# An antibody Fv against holo-[acyl-carrier-protein] synthase

Our target was holo-[acyl-carrier-protein] synthase from a Clostridiales bacterium.

Target sequence: MRVGIDAVEIERIEKLYKKEGHNFLNRVFTKKEKEILIELEKVNSKQLYSKIAGKYAVKEAVYKALGDGIPYNRIETLNYNDGKPYVKIYSNDNIEIDKYDINVSITHDKVSAIAIVIIEERG

Starting Fv, numbered sequentially along each chain: VH: EVKLDETGGGLVQPGRPMKLSCVASGFKRPLRQVNWVRQSPEKGLEWVAQIWNKQYLYETYYSDSVKGRFTISRDDSKSSVYLQMNNLRAEDMGIYYCTSNYGGSNYWGQGTLVTVSA VL: DVVMTQTPLSLPVSLGDQASISCRSSQSLQFAKNKNALHWYLQKPGQSPKLLIYKASKRLSGVPDRFSGSGSGTDFTLKISRVEAEDLGVYFCSQTLGVEMTFGGGTKLEIK

Predicted starting complex, target first:
Amino acid sequence: MRVGIDAVEIERIEKLYKKEGHNFLNRVFTKKEKEILIELEKVNSKQLYSKIAGKYAVKEAVYKALGDGIPYNRIETLNYNDGKPYVKIYSNDNIEIDKYDINVSITHDKVSAIAIVIIEERG
Amino acid sequence: EVKLDETGGGLVQPGRPMKLSCVASGFKRPLRQVNWVRQSPEKGLEWVAQIWNKQYLYETYYSDSVKGRFTISRDDSKSSVYLQMNNLRAEDMGIYYCTSNYGGSNYWGQGTLVTVSA
Amino acid sequence: DVVMTQTPLSLPVSLGDQASISCRSSQSLQFAKNKNALHWYLQKPGQSPKLLIYKASKRLSGVPDRFSGSGSGTDFTLKISRVEAEDLGVYFCSQTLGVEMTFGGGTKLEIK
Repeated sequence: MRVGIDAVEIERIEKLYKKEGHNFLNRVFTKKEKEILIELEKVNSKQLYSKIAGKYAVKEAVYKALGDGIPYNRIETLNYNDGKPYVKIYSNDNIEIDKYDINVSITHDKVSAIAIVIIEERG
Repeated sequence: EVKLDETGGGLVQPGRPMKLSCVASGFKRPLRQVNWVRQSPEKGLEWVAQIWNKQYLYETYYSDSVKGRFTISRDDSKSSVYLQMNNLRAEDMGIYYCTSNYGGSNYWGQGTLVTVSA
Repeated sequence: DVVMTQTPLSLPVSLGDQASISCRSSQSLQFAKNKNALHWYLQKPGQSPKLLIYKASKRLSGVPDRFSGSGSGTDFTLKISRVEAEDLGVYFCSQTLGVEMTFGGGTKLEIK
């Protein structure tokens, strides 16, 4: 069992996004993640920066748990209909990742998004 | 021990449908993600479609060349992945493989030949 | 879409020769420091493709060390230090930067 945890400051994300705009999104996020985030931006959602921070924290937590680089734009966090997060990794470029089940939880306060990732071998 | 086996290929007239099956045997869990890839002398290897398992809401993806005509699906109770091919064209001719990663390895079936001829 | 171009189309060799196959992509395949979404397959006559090298330079378990992959960004090379009869067939590069896979046109490694 492997565990990764990371906390990402929302204000730092806000400053980074205001400075780099969609260049930041293109470098770090998957297509589906970008679509979600751009839609939040279009409607001026107050949740934009916390959502960015949460998805970014998951990517950092996966890196810490696996110890081997997977591109952040290949680590995708989406939600089931009940709102629970799940992580999809596009694994054709990392054949070892199919050995693992990946579970995630995300929480926020006003300052930070915190993600924990628990990685277990598929039996 | 573990293997993928494609079936369902054969001769079909243009415009007609055909359904391919990929049976996964010896795997302890349903495959997370399965791809269909086809091969022809003219175009070489071409990715066709991808399906994810139940944990990922059975999400599907298609190449532009088959969108609207082909449907990938799966039945985990039968350890099977399917490719429904409608309105077949000459450019769809080739050997169809299913492929997947599992347990740190990469697996391809032996392929099933689809021939489209008037 | 990402376009993958392989050269040469055909590579005649004698057994024991060194062989070198090139793959170029229309876009950078680099996704992290020294990590590239570029893979190499061998298809022997009458068989399905077999993965040899993934992420540009990592050999799959059981692949002989005479196979080596190198390159970064848009330019990649597969080298076979001493060609053996079992190495003959068609080599494909592929990329997996996104959801879809795309393949190069193939390089046929054949006896002179």

Every structure and binding outcome I'll describe was computed rather than measured.

## CDR-H1 and CDR-H2

So here's the deal with the VH K28H mutant: it was predicted to bind about as well as the starting design. The CDR-H1 lysine had no steady target contact, and histidine only grazed target G123. VH Y102 picked up a backbone hydrogen bond to target D98, but the starting design remained the current lead.

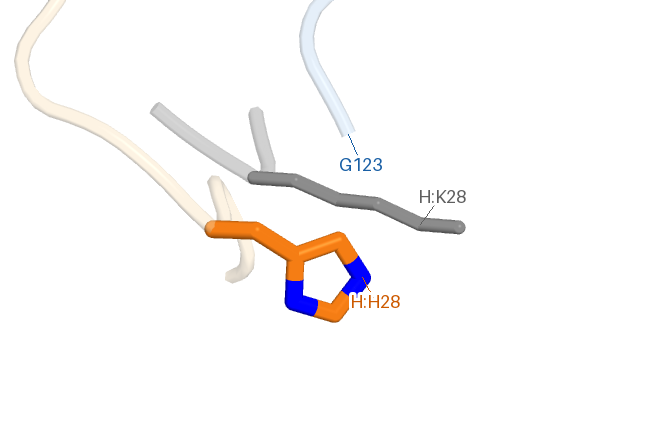
VH K28H near target G123, with the old side chain gray, the new one orange and target residues blue. Only one of the repeated predictions is pictured each time, with dashes for its possible hydrogen bonds; the text goes by what most predictions agree on, which may be fewer bonds.

Taken on its own, VH L57N appeared to disfavor predicted binding and was dropped. Leucine and asparagine both lay against target Y80 and Y86. They are similar in size, so those aromatic rings probably preferred a hydrocarbon neighbor to a polar amide.

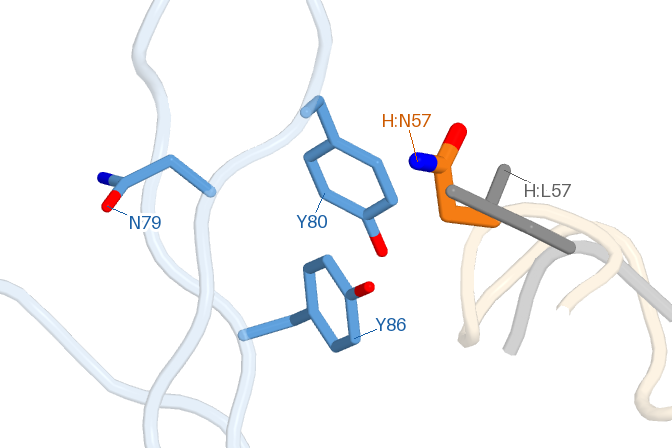
VH L57N with target N79, Y80 and Y86.

## The light-chain loops and the salt bridges

With VL K35N/A37S in place, the target was predicted to be engaged better, and this mutant became the current lead. In CDR-L1, K35 had formed a salt bridge with target D68, and A37 had brushed target R74 and D93. Neither replacement made a steady contact, so the contacts didn't explain the gain, and I can't credit either substitution alone.

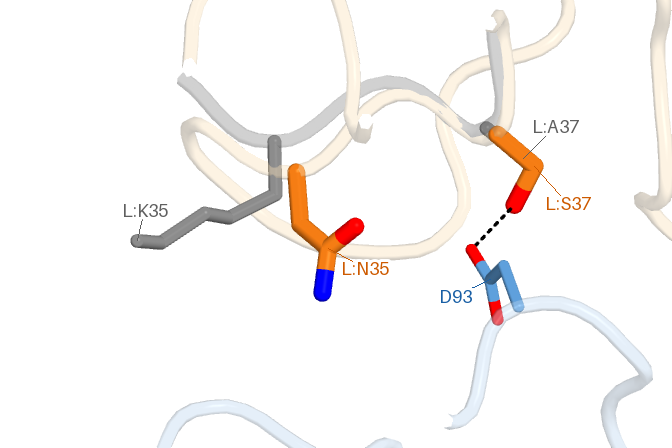
VL K35N/A37S near target D93, with the old binder laid onto the new pose.

If I had to sum up the prediction for VH E59Y/VL K58H, it'd be far worse. VH E59 had formed salt bridges with target K32 and K88, and VL K58 with target E96. The mutant, which we dropped, could not be placed on the target with confidence. Losing complementary charge on both chains was a plausible cause, though the two effects weren't separated.

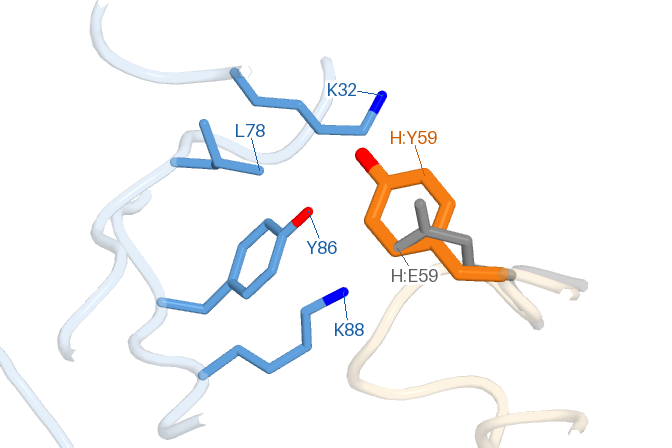
VH E59Y with target K32, L78, Y86 and K88.

Here's the deal with VL F31Y: it was expected to bind worse than the current lead, which stayed. Phenylalanine had nestled against target P71, R74 and S91, whereas tyrosine kept only P71. The added hydroxyl may have been hard to accommodate there.

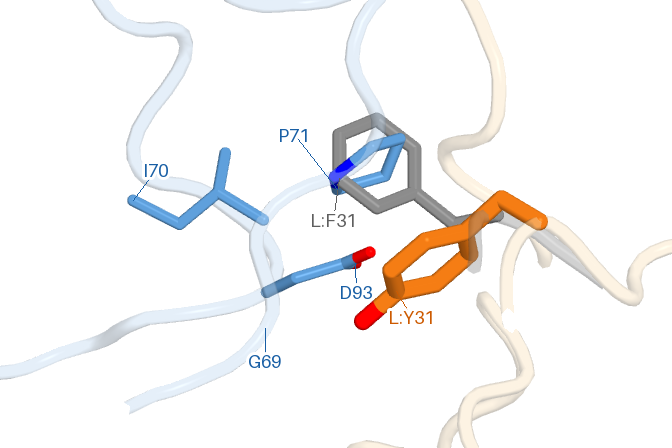
VL F31Y with target G69, I70, P71 and D93, the old binder laid onto the new pose.

## CDR-H1, CDR-L1 and CDR-H3

On its own, VH P30Q appeared neutral for predicted binding and wasn't kept. Proline and glutamine both hydrogen-bonded to target R122 through their backbone, which probably explained why the side chain mattered little.

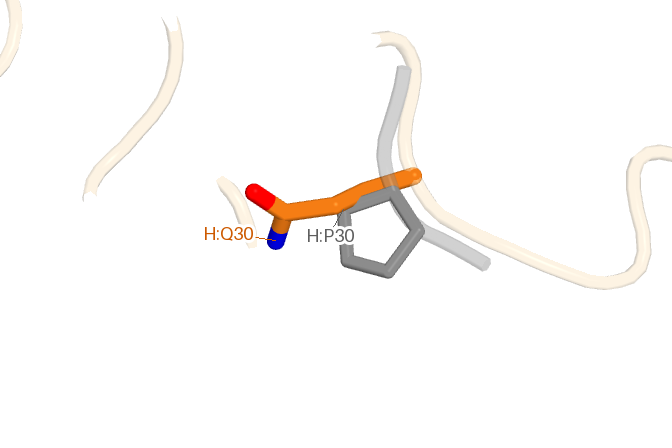
VH P30Q, with no target residue close enough to be drawn.

With VL F31D in place, modelled engagement was worse than for the current lead, so we left it behind. Like tyrosine, aspartate kept target P71 but lost R74 and S91. VH R32 also stopped resting on target R122. Two more polar replacements had now fallen short, suggesting this site wanted a plain hydrophobic ring.

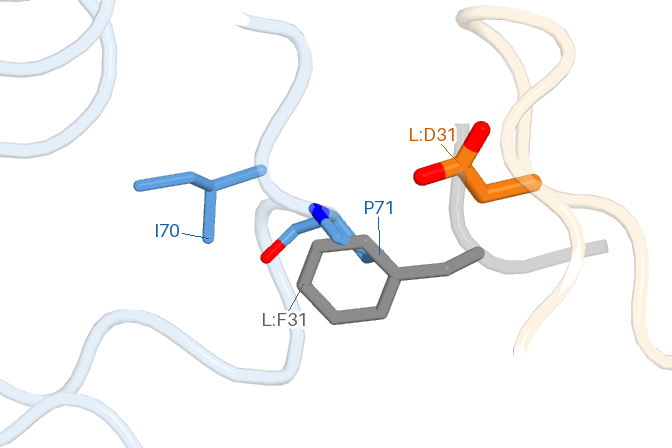
VL F31D with target I70 and P71, the old binder laid onto the new pose.

In a word, the prediction for VH Y102T was worse, and tyrosine stayed. This CDR-H3 residue had only skimmed target D98 and R122, while threonine hydrogen-bonded to D98 through both backbone and side chain. However, VH P30 lost its backbone bond to target R122. Perhaps the large ring had helped seat the neighboring loop.

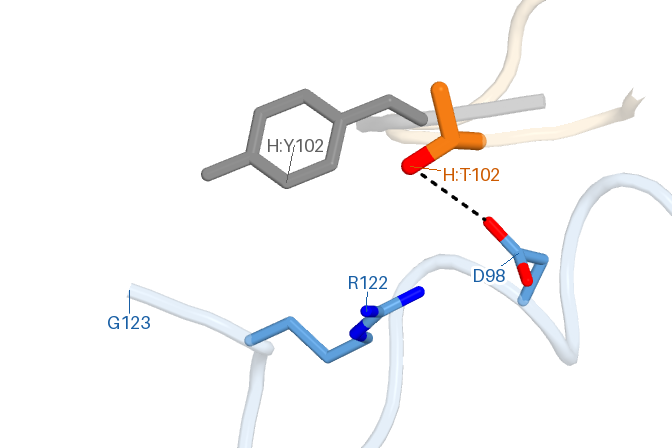
VH Y102T with target D98, R122 and G123.

## The heavy-chain loops and CDR-L3

Now, the deal with VH Y56D/VL L97I: it was predicted to bind far worse and was discarded. VH Y56 had lain against target Y86 and K88 and hydrogen-bonded to the V87 backbone, while the backbone of VL L97 had bonded to target R74. The mutant had no reliable placement. Trading a ring for a small acid looked like the harsher change, but isoleucine's branching could also have disturbed CDR-L3.

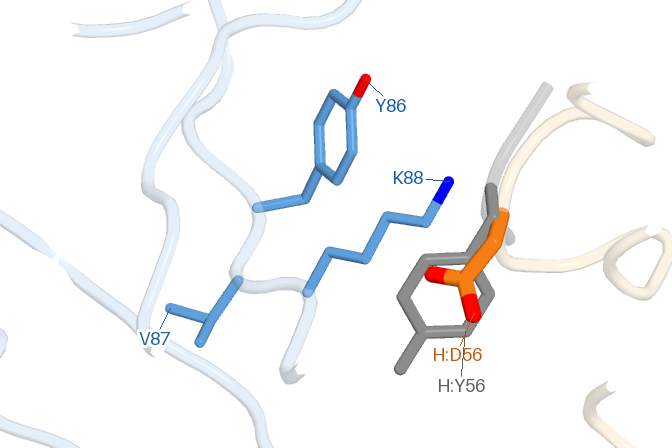
VH Y56D with target Y86, V87 and K88.

Taken alone, VH N53S appeared to favor predicted binding, and it joined the current lead. The CDR-H2 asparagine had barely reached target R122, and serine made no steady contact. Across the interface, though, VL N35 gained a hydrogen bond to target N92, and VL Y54 settled against target D93. The smaller residue may have let the whole Fv sit better.

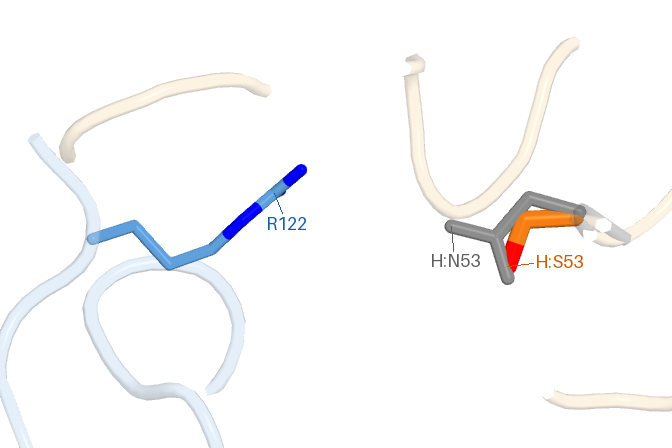
VH N53S near target R122.

With VH R29S/Y102L in place, the target was predicted to be engaged far worse, and the current lead stood. R29's salt bridge to target D101 disappeared, leaving serine just brushing target R122 and G123. Leucine kept Y102's backbone bond to target D98 but not its packing on R122. VH R32 gained packing on target D98, while VH N101 lost target N94 and VL F31 lost target S91 and N92. Either substitution could have contributed.

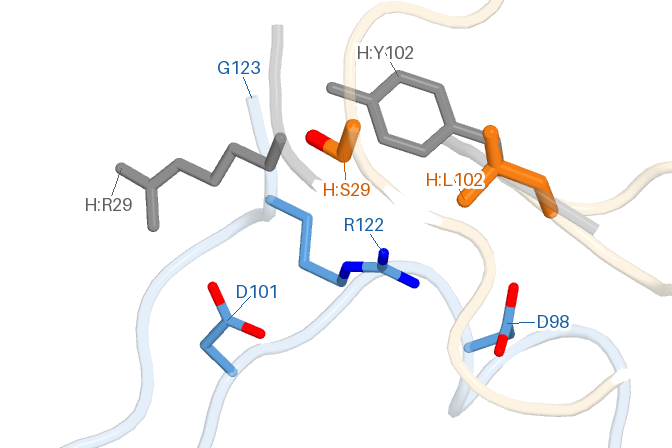
VH R29S/Y102L with target D98, D101, R122 and G123.

If I had to give the computed result for VH Q33N one word, it'd be better, and we carried it forward. Both amides made only glancing contact with target N94, but nearby VH R29 now leaned on target R122. Shortening the side chain by one carbon may have helped CDR-H1 settle.

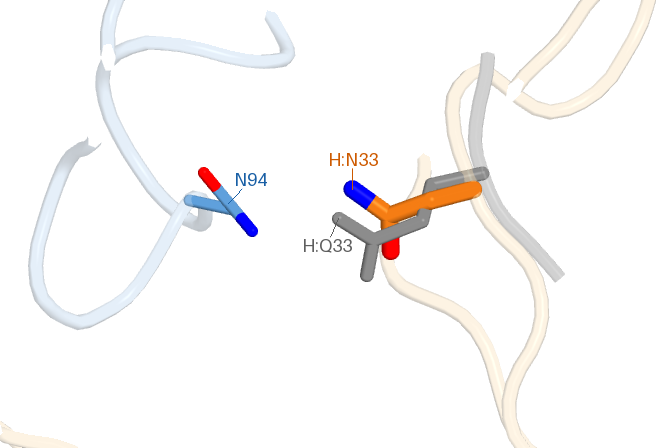
VH Q33N near target N94.

## CDR-L1 and CDR-H2

Here's the story with VL K33N: it was predicted to bind far worse than the current lead, so lysine stayed. Neither residue touched the target steadily. Although VH R32 gained packing on target D98, the hydrogen bonds from VL N35 to target N92 and VL Y54 to target E96 vanished, as did VL L60's packing on target I95. The lysine may have supported the loop's shape or supplied useful charge at a distance.

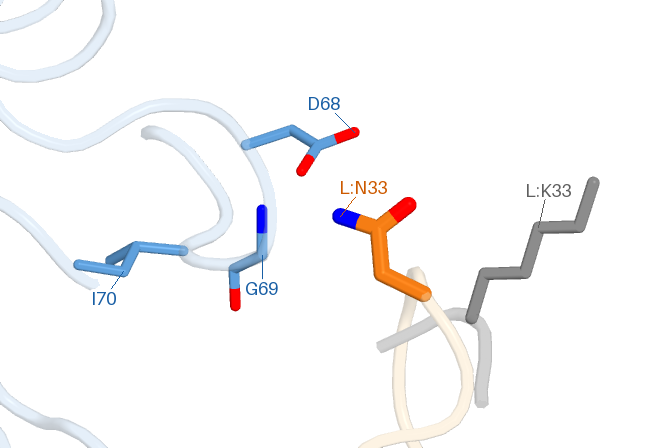
VL K33N with target D68, G69 and I70.

Taken as a pair, VH Q55D/L57S appeared to disfavor modelled binding and was set aside. Q55's backbone bond to target Y80 and L57's packing on target Y80 and Y86 gave way to faint contacts with target K88. The pose shifted: VH W52 moved from target K88 to Y90, and VH Y56 bonded to the target I89 backbone. VH R29 and R32 lost their salt bridges to target D101 and D98, respectively. This fitted a need for hydrophobic bulk at VH 57, though Q55D may have shared the blame.

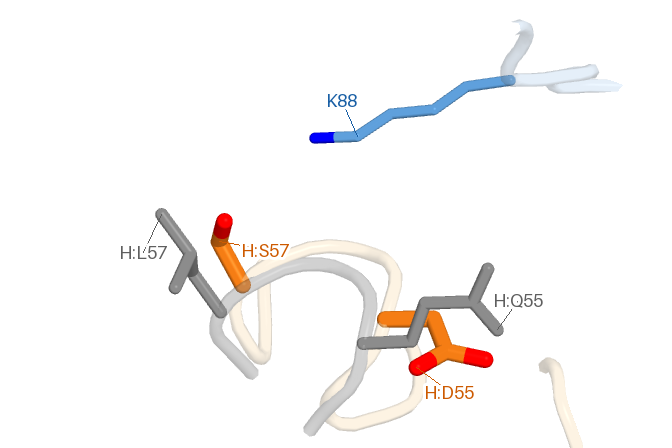
VH Q55D/L57S near target K88, with the old binder laid onto the new pose.

With VL F31Y in place, this time on the updated lead, predicted engagement was again worse, and phenylalanine stayed. Of its contacts with target P71, R74, S91 and N92, tyrosine retained only P71. Hydrogen bonds from VL N35 and S37 to target N92, and from VH N101 to the target D93 backbone, also went. Once more, the hydroxyl seemed a poor fit.

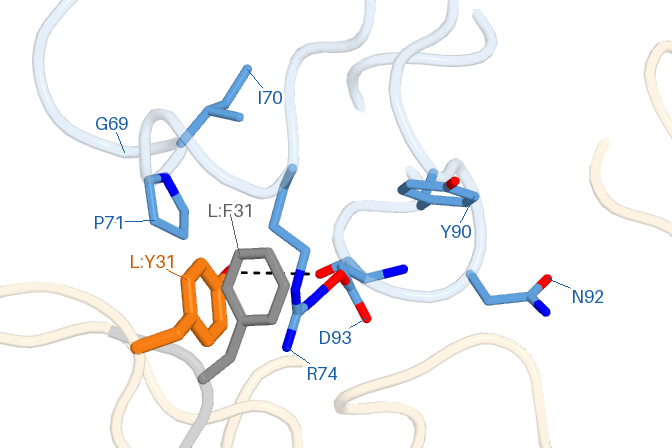
VL F31Y with target G69, I70, P71, R74, Y90, N92 and D93.

To sum up VL A32G, the prediction was far worse, and it wasn't kept. Alanine had grazed target G69, and glycine grazed G69 and P71. VH R29 gained a bond to the target R122 backbone, but VL N35 lost its bond to target N92, and VH N101 and VL Y54 lost contacts with target D93. Glycine's flexibility may have loosened CDR-L1.

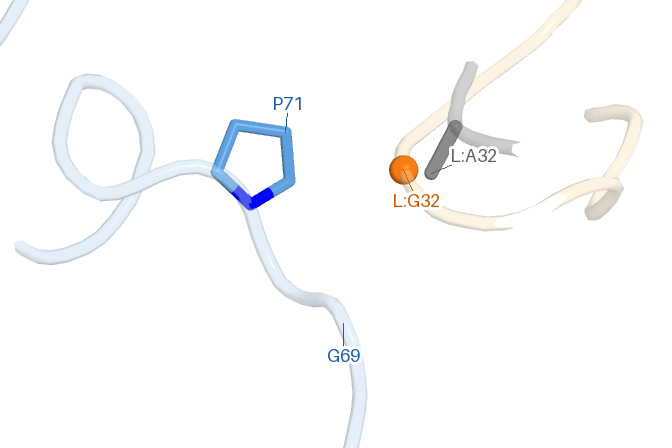
VL A32G with target G69 and P71.

## The whole interface

The best design carried VH Q33N/N53S and VL K35N/A37S. It was predicted to bind far better than the start, with a confidently modelled interface.

Final Fv: VH: EVKLDETGGGLVQPGRPMKLSCVASGFKRPLRNVNWVRQSPEKGLEWVAQIWSKQYLYETYYSDSVKGRFTISRDDSKSSVYLQMNNLRAEDMGIYYCTSNYGGSNYWGQGTLVTVSA VL: DVVMTQTPLSLPVSLGDQASISCRSSQSLQFAKNNNSLHWYLQKPGQSPKLLIYKASKRLSGVPDRFSGSGSGTDFTLKISRVEAEDLGVYFCSQTLGVEMTFGGGTKLEIK

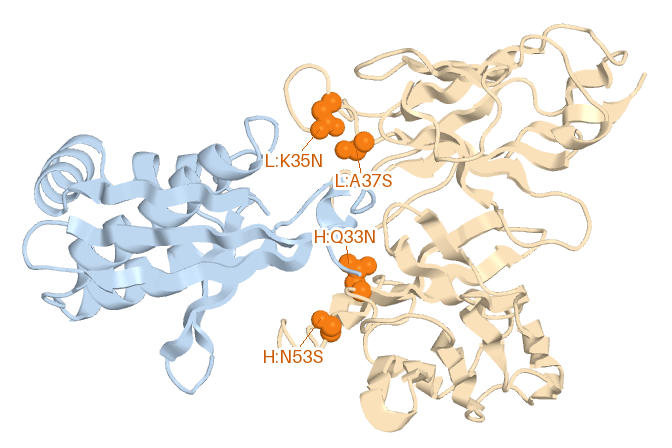
The final complex, with the target pale blue, the binder pale orange and side chains that differ from the start as orange spheres.

So what did this target want? The predictions favored hydrophobic and aromatic side chains at VH W52, Y56 and L57, against the strand residues Y80, Y86 and K88 of the target. They favored phenylalanine at VL 31, beside target P71, and tyrosine at VH 102. Target I95 was covered by VL L51, Y54 and L60.

Around that packing, the best model matched charges: VH R29 and R32 with target D101 and D98, VH E59 with target K32 and K88, and VL K55 and K58 with target D93 and E96. Small polar residues at VL 35 and 37 hydrogen-bonded to target N92, and shorter polar ones were favored at VH 33 and 53.

The predictions argued against more polar replacements at VL 31 or VH 57 and, less directly, against stripping salt bridges at VH 29, VH 59 or VL 58. They also favored leaving VL A32 and K33 alone, even though those residues hardly touched the target.